Editing a nanobody against a putative Fis-like DNA-binding protein

The starting design is a nanobody, a single antibody domain, set against a putative Fis-like DNA-binding protein from Pseudomonadota. Every structure and binding outcome here comes from computer prediction, with nothing measured at the bench.

The target sequence is: MDDSSETGSGVSLESAVTRSLEKYFENLRGYEPLPLYTMVISTVEKPLLIYAMKLARGNKCEAARLLGINRNTLHTKLKQHNLI

The starting nanobody is: QVQLQESGGGLVQAGGSLRLSCAASGSDSSLGIMGWYRQAPGKQRELVAHSLGGFATRYADSVKGRFTISRDNAKNTVYLQMNSLKPEDTAVYYCNAVITYDGFDLDNYWGQGTQVTVSS

Predicted starting complex, target first:
């Protein structure tokens, strides 16, 4: 039970992704989907980057360390999401 | 409640140009991940171009070099510039967009469509 009329407890990231994709395809009415990998990953990635930069107080080296990615990769991702 | 509205269609001679708009309305909505689709008479609706925010924009082979997506964030509007139009581009054009406002959400919406007719 992951109805928004409940407390919201028990909603997992896995079920949120699955349920969102089911809704996406339902509303897509059977037409060709947008590139699924990029669509899903970019949607999850943006808030992750925002959170890590917040923890790192804007320091990209520290944010990259927290994320477990190198600084150049983080820089590219931040630009892709218009966060810099 | 989010609504998408396409506009900018019309009748144009082959070789001409049109610019379509897809505007989102509703509180705190934005057009992030979106695609332009078209449906010619008697054919299935097909994806002709898409934009995934700050990621690469892609075009179907049939429209590459002729169609370009651009954005106006202040108007919450995405455009499809269509140049060098051909009779085979005649179709109703639809936008489909994923509207992002908080958290993970893949809710997508269709516009009502705008007719493009290219005469020879």
């Amino acid at each position: 039970m992951d109805d928004s009329s409940e407390t919201g407890s028990g909603v997992s990231l896995e079920s949120a992704v699955t349920r969102s994709l089911e809704k996406y395809f339902e509303n897509l009415r059977g037409y060709e989907p947008l590139p699924l990998y990029t669509m899903v990953i970019s949607t999850v990635e943006k808030p992750l980057l925002i959170y890590a930069m917040k923890l790192a107080r804007g320091n990209k080296c520290e944010a990259a360390r927290l994320l477990g990615i190198n600084r150049n990769t983080l820089h590219t991702k931040l630009k892709q999401h218009n966060l810099i | 409640q989010v609504q998408l509205q396409e506009s900018g269609g019309g009748l144009v001679q082959a070789g001409g140009s049109l610019r379509l708009s897809c505007a989102a309305s509703g509180s705190d909505s934005s057009l992030g991940i979106m695609g332009w689709y078209r449906q010619a008479p008697g054919k299935q609706r097909e994806l002709v171009a898409h934009s995934l925010g700050g990621f690469a924009t892609r075009y179907a082979d049939s429209v590459k070099g002729r169609f370009t997506i651009s954005r106006d964030n202040a108007k919450n509007t995405v455009y499809l510039q269509m140049n060098s139009l051909k009779p085979e581009d005649t179709a109703v054009y639809y936008c489909n967009a994923v509207i992002t406002y908080d958290g993970f959400d893949l809710d997508n919406y269709w516009g009502q469509g705008t007719q493009v007719t290219v005469s020879s």

Numbering runs sequentially along each chain and follows no antibody scheme. Target residues are labelled as such, and all others belong to the binder.

The binder's third loop, CDR3, lies across the target's helices. Phe104 and Leu106 cover a patch including target Val17, Ser20, Leu21, Met39 and Thr43, while Asp107 forms a salt bridge with target Lys23. In CDR2, His50 and Leu52 rest against target Pro35, and Phe55 reaches target Thr38, Ser42, Gln80 and His81. CDR1 meets target Met39 through Ile33, and framework residues Tyr37, Arg45, Leu47 and Trp110 line the stretch from target Asn27 to Leu34. Each trial edits the reference, meaning the best design so far, initially this one.

Trial 1 is p.Phe55Trp + p.Phe104Tyr + p.Leu106Asp, and the variant is predicted to associate far less readily than the reference. No reliable bound structure emerges. Putting a charge where Leu106 meets target Leu21 and Met39 is plausibly costly, but both aromatic contacts change too, so the cause stays open.

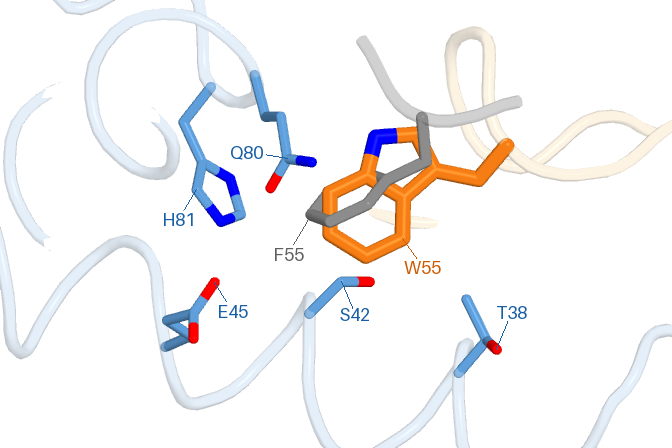
The p.Phe55Trp edit beside target Thr38, Ser42, Gln80 and His81, with the old side chain gray, the new one orange and target residues blue. Throughout, dashed lines are the polar contacts of just the one model drawn; a bond that most other predictions lack is treated as absent in the text.

Trial 2, p.Ile33Leu + p.Phe55Tyr + p.Asn108Tyr, is expected to bind far less avidly. Again the binder cannot be placed with confidence. The edits reshape the contact with target Met39, add a hydroxyl to the ring near target Gln80, and remove the amide that bonds to the backbone of target Tyr24. Their effects cannot be separated.

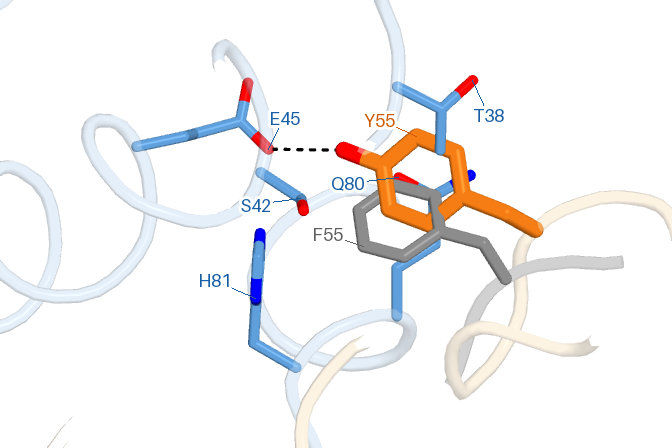
The p.Phe55Tyr edit near target Thr38, Ser42, Gln80 and His81.

In trial 3, with p.Asn108Trp applied, predicted binding is roughly maintained. Tryptophan gives up the hydrogen bond to target Tyr24 but still lies against it and extends to target Leu34 and Met39. Meanwhile Val98 and Phe104 lose some packing, so gains and losses may cancel. The reference stays.

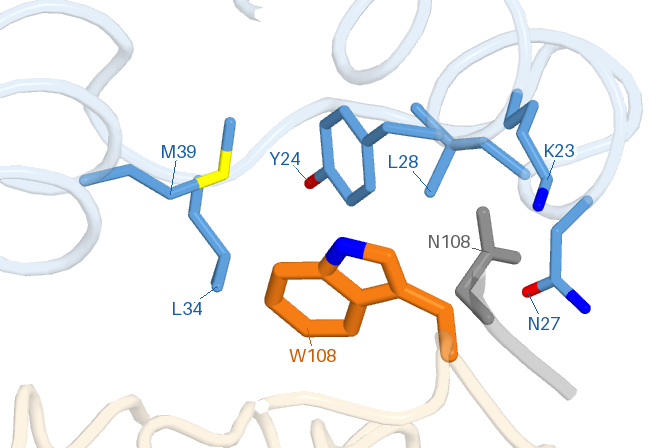
The p.Asn108Trp edit among target Tyr24, Asn27, Leu34 and Met39.

Trial 4, p.Leu52Phe + p.Phe55Leu + p.Leu106Thr, brings a large loss in predicted engagement. There is no dependable pose to inspect. Swapping the CDR2 side chains may spoil their fit around target Thr38, and small, polar threonine may cover target Leu21 and Met39 poorly.

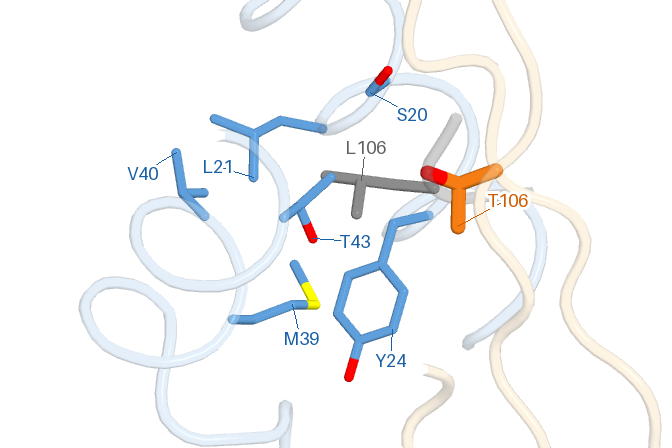
The p.Leu106Thr edit facing target Ser20, Leu21, Met39 and Thr43.

Trial 5 introduces p.Ile33Pro, and affinity is expected to be higher. Proline keeps the contact with target Met39, Leu52 gains one with target Leu34, and Asn108 loses its bond to the backbone of target Tyr24. That exchange hardly explains the gain, though proline's ring may hold CDR1 in a useful shape. This variant becomes the reference.

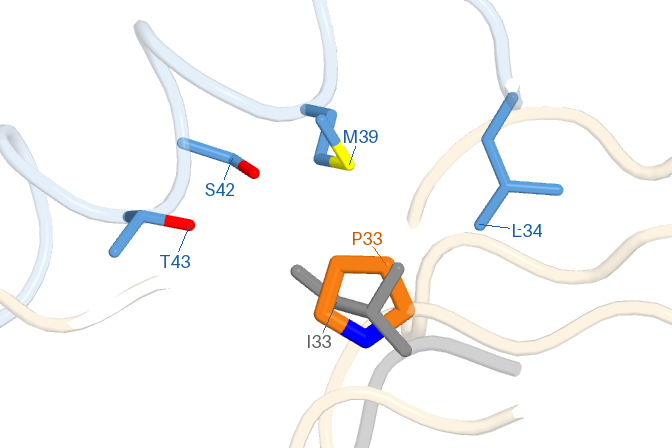
The p.Ile33Pro edit beside target Leu34 and Met39.

Trial 6, p.Pro33Ser + p.Asn96Trp + p.Asp107Glu, is predicted to associate less readily. Trp96 makes new contacts, including a hydrogen bond to target Tyr24, and Glu107 preserves the salt bridge. However, Ser33 only grazes target Met39, Leu106 lets go of it, and Phe104 leaves target Ser20. The new contacts apparently fail to repay the disturbed packing.

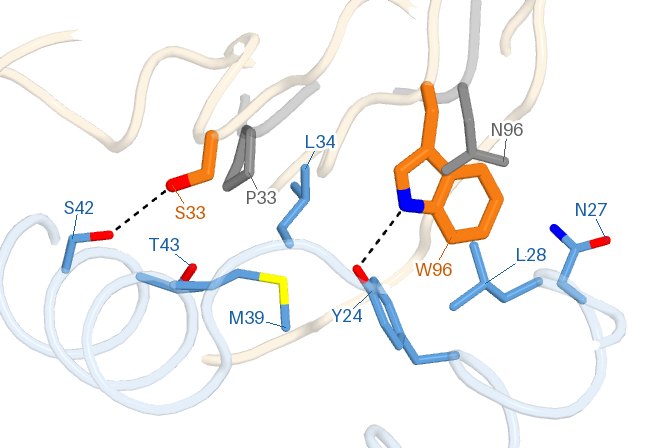
The p.Asn96Trp and p.Pro33Ser edits with target Tyr24, Asn27, Leu28, Leu34 and Met39.

Trial 7, p.Gly35Trp, is expected to bind far less avidly. Gly35, at the end of CDR1, just brushes target Leu34, and with tryptophan there the prediction settles on no trustworthy complex. The large ring probably has no room.

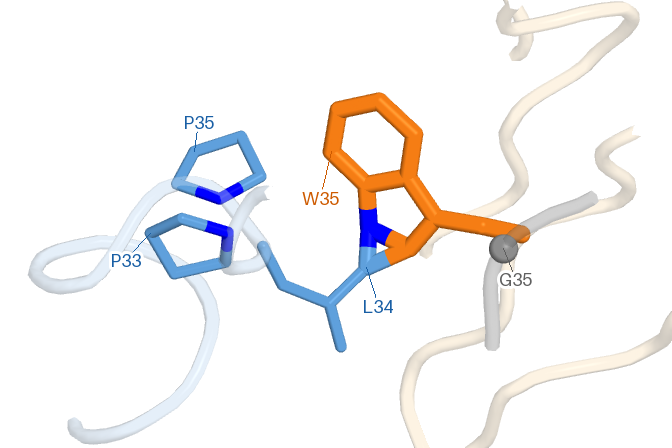
The p.Gly35Trp edit next to target Pro33, Leu34 and Pro35.

In trial 8, with p.Gly35Tyr applied, predicted binding is greatly reduced. Tyrosine also leaves the pose unresolved, which suggests that glycine's lack of a side chain lets target Leu34 approach.

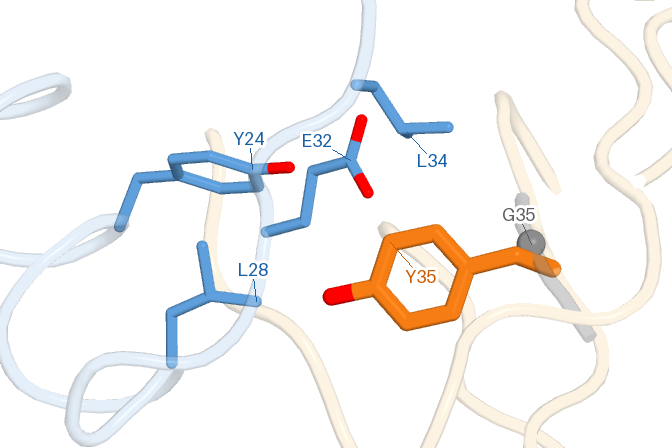
The p.Gly35Tyr edit near target Tyr24, Leu28, Glu32 and Leu34.

Trial 9, p.His50Trp, brings little change in predicted engagement. Tryptophan lies against target Leu34 and Pro35 as histidine does, while Leu52 loses contact with both. The larger ring seems to crowd out its neighbour for no net gain, and it is not kept.

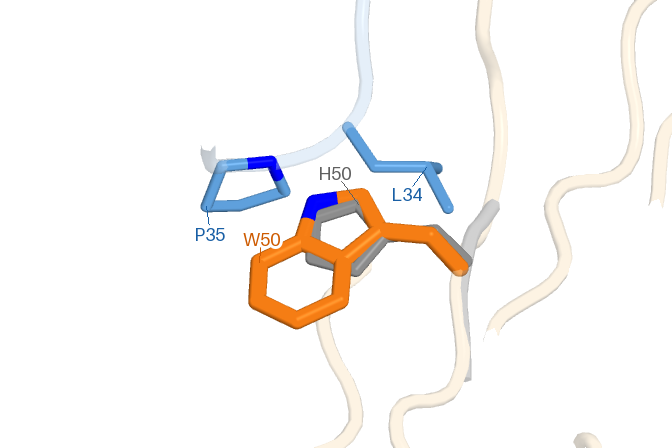
The p.His50Trp edit against target Leu34 and Pro35.

Trial 10 introduces p.Asp105Thr + p.Asn108Leu, and affinity is expected to be about unchanged. Thr105, like the aspartate, hardly reaches target Ser20. Leu108 trades a backbone hydrogen bond to target Asn27 for packing along target Tyr24, Asn27 and Leu28, apparently an even exchange. The reference stands.

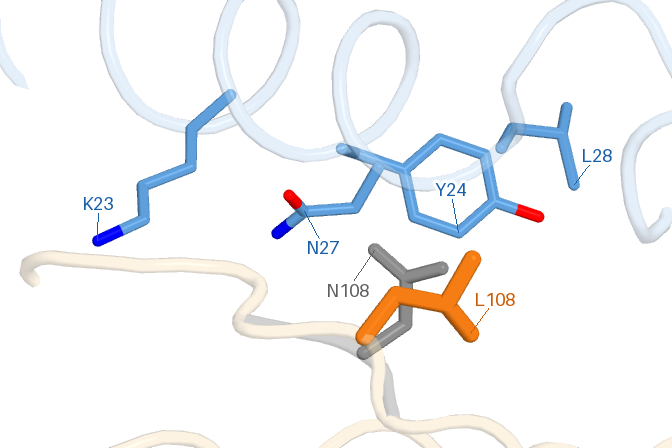
The p.Asn108Leu edit alongside target Tyr24, Asn27 and Leu28.

Trial 11, p.His50Lys, is predicted to associate far less readily. No credible pose remains. Since histidine and tryptophan both serve here, target Leu34 and Pro35 seem to suit a flat ring, and they offer a charged lysine no partner.

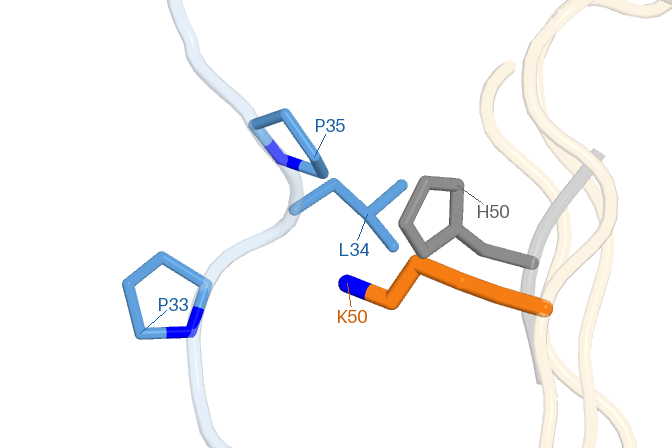
The p.His50Lys edit near target Pro33, Leu34 and Pro35.

Trial 12, p.Leu52Tyr, is expected to bind less avidly. Leucine nestles among target Leu34, Pro35 and Thr38, whereas tyrosine abandons them for target Ser42. The long, rigid side chain probably cannot fit the same hollow.

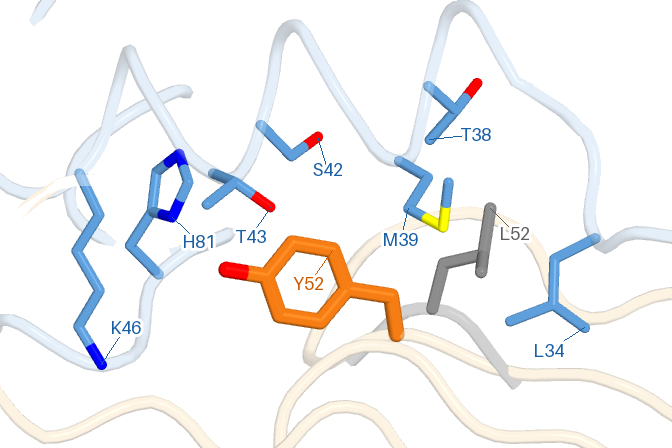
The p.Leu52Tyr edit with target Leu34, Thr38 and Ser42.

In trial 13, with p.Leu106Met + p.Asp107Ala + p.Asn108Tyr applied, predicted binding is roughly maintained. Met106 holds only target Thr43, and Ala107 drops the salt bridge to target Lys23. Tyr108 may compensate by hydrogen bonding to target Ser20 and lying along that helix. Tyrosine is thus tolerable at 108 in this setting, but none of these edits is kept.

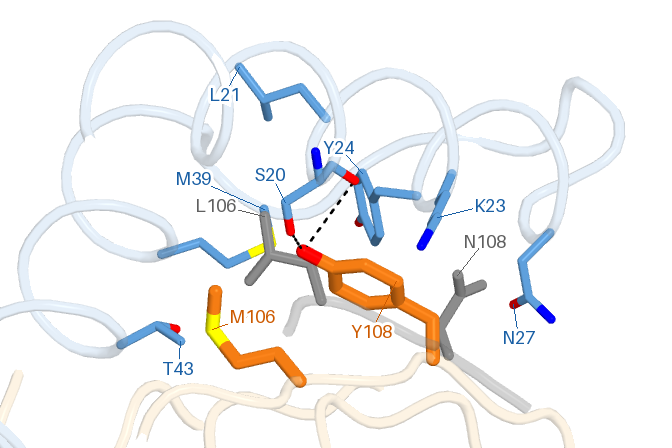
The p.Asn108Tyr and p.Leu106Met edits with target Ser20, Lys23, Tyr24, Asn27 and Thr43.

Trial 14, p.Gly35Ser, brings a loss in predicted engagement. Serine still only skims target Leu34, but Leu52 loses its contact there, even as Asn108 regains its bond to target Tyr24. Even a small side chain seems to intrude, though less than the aromatic ones.

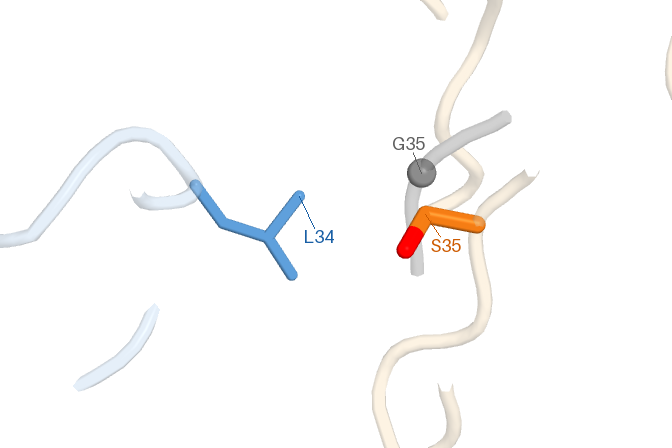
The p.Gly35Ser edit beside target Leu34.

Trial 15 introduces p.Thr100Glu + p.Asp105Leu + p.Asp107Asn, and affinity is expected to be higher. Thr100 has no stable partner, whereas Glu100 forms a salt bridge with target Lys46. Leu105 takes over target Val17 and Thr43 from Phe104, and its backbone bonds to target Ser20. Asn107 surrenders the bridge to target Lys23. Replacing a charge with leucine beside a nonpolar patch makes chemical sense, but the credit belongs to the set, which becomes the reference.

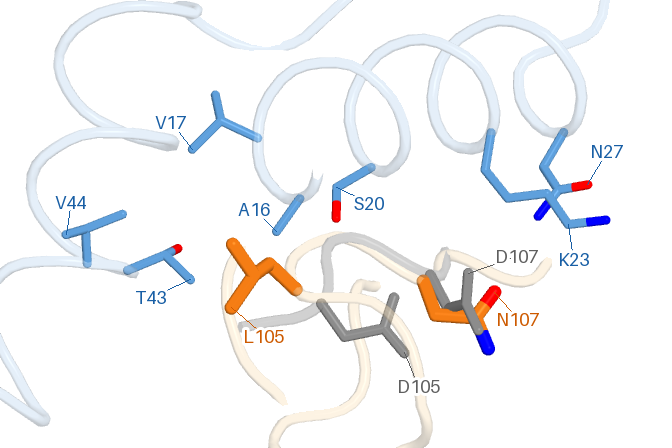
The p.Asp105Leu and p.Asp107Asn edits with target Val17, Ser20, Lys23, Asn27 and Thr43.

Trial 16, p.Phe104Trp + p.Asn108Asp, is predicted to associate far less readily. The binder adopts a different pose. Position 104, now marginal in the reference, spreads over the patch around target Leu21 and Met39 that Leu106 occupied, while Asp108 leaves target Tyr24 and Asn27 to pair with target Arg29. Attractive local contacts can accompany a poorer overall arrangement.

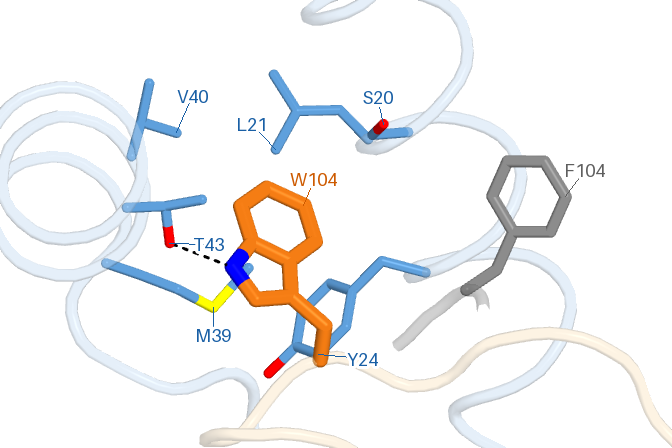
The p.Phe104Trp edit with target Leu21, Tyr24, Met39 and Thr43, the old binder overlaid on the new pose.

Trial 17, p.Met34Leu + p.Gly54Asn, is expected to bind more avidly. Gly54 only skirts target Gln80 in the reference, but Asn54 rests against it and hydrogen bonds to its backbone and to target Asn82. Position 34 remains almost out of contact. The amide is the likelier contributor, although it is never tested alone. Both edits enter the reference.

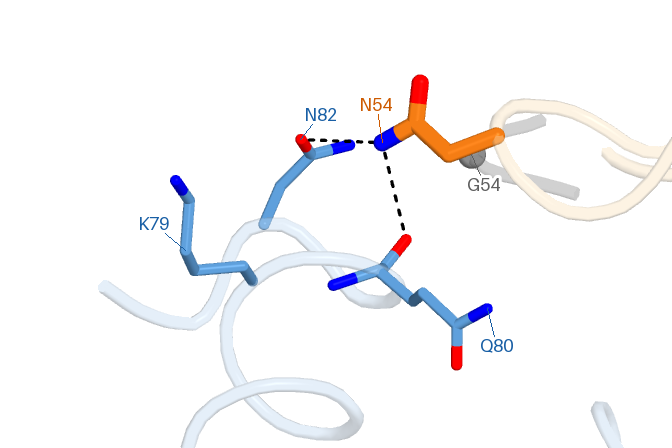
The p.Gly54Asn edit beside target Lys79, Gln80 and Asn82.

In trial 18, with p.Leu34Lys + p.Leu105Phe + p.Leu106Phe applied, predicted binding is greatly reduced. Phe106 keeps leucine's contacts and adds target Val40, but Phe105 slips off target Val17 and Thr43, and the Glu100 salt bridge disappears. Lys34 scarcely meets the target. This position usually points into a nanobody's core, so a charge there may unsettle the fold.

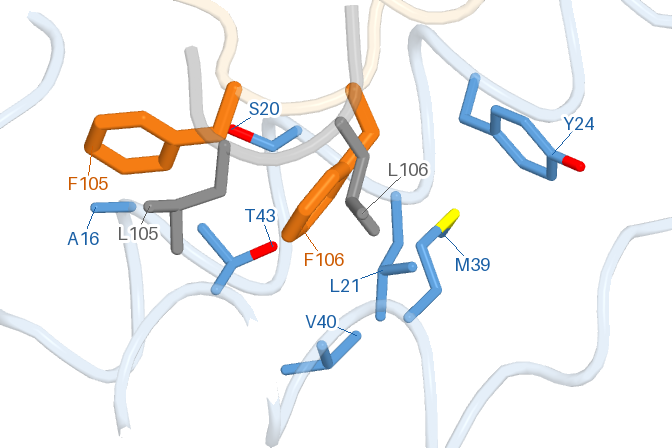
The p.Leu106Phe and p.Leu105Phe edits with target Ala16, Ser20, Leu21, Met39 and Val40.

Trial 19, p.Leu34Asp + p.Leu52Gln, brings a large loss in predicted engagement. Gln52 hydrogen bonds to the backbone of target Pro35 and Met39 but gives up packing against target Leu34 and Pro35. Glu100 again parts from target Lys46. A buried charge at binder position 34 is a suspect shared with the previous trial, though neither isolates it.

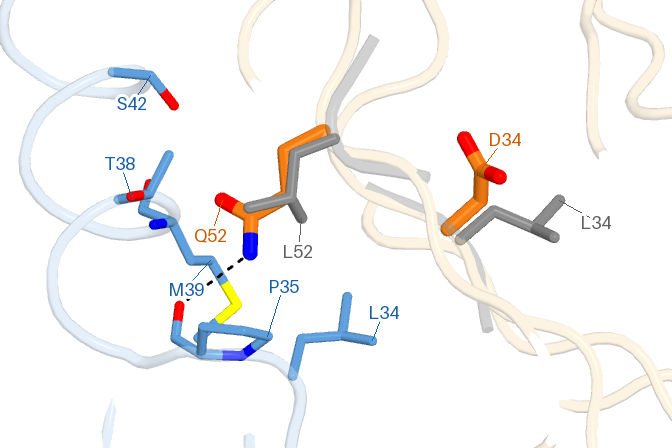
The p.Leu52Gln and p.Leu34Asp edits with target Leu34, Pro35, Thr38 and Met39.

The best design overall is the one from trial 17, carrying p.Ile33Pro + p.Met34Leu + p.Gly54Asn + p.Thr100Glu + p.Asp105Leu + p.Asp107Asn. It is predicted to bind far better than the start, with a confidently modelled interface.

Its sequence is: QVQLQESGGGLVQAGGSLRLSCAASGSDSSLGPLGWYRQAPGKQRELVAHSLGNFATRYADSVKGRFTISRDNAKNTVYLQMNSLKPEDTAVYYCNAVIEYDGFLLNNYWGQGTQVTVSS

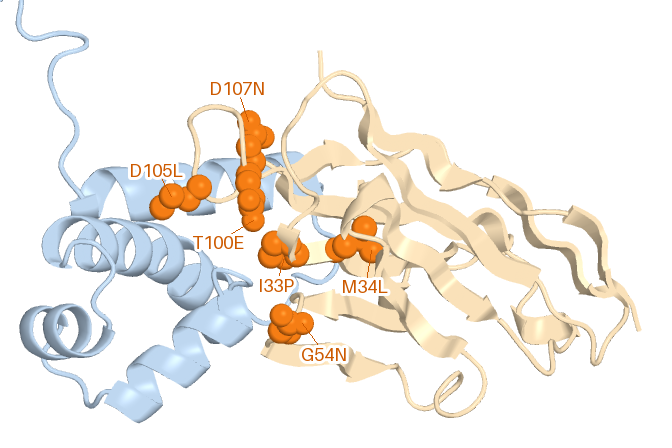
The whole final complex, with the target pale blue, the binder pale orange and side chains that differ from the start as orange spheres.

Against this target, the predictions favor a close-fitting nonpolar centre with polar contacts at its edges. Leu105 and Leu106 cover the helical patch of target Val17, Leu21, Met39 and Thr43, with Pro33 also against target Met39. Target Leu34 and Pro35 suit a ring at 50, leucine at 52 and glycine at 35. Phe55 holds the surface from target Thr38 to His81, although its replacements appear only in combinations, and framework Tyr37, Arg45, Leu47 and Trp110 stay against target Asn27 to Leu34.

At the edges, the favored design offers an acid at 100 to target Lys46 and an amide at 54 to target Gln80 and Asn82. The bridge to target Lys23 appears dispensable, and position 108 accepts several uncharged side chains without clear gain. The predictions argue against any side chain at 35, lysine at 50 and tyrosine at 52. More tentatively, because the evidence comes from combined edits, they discourage charge at 34, 106 or 108, polar replacements for Leu52 or Leu106, and larger rings across 104 to 106.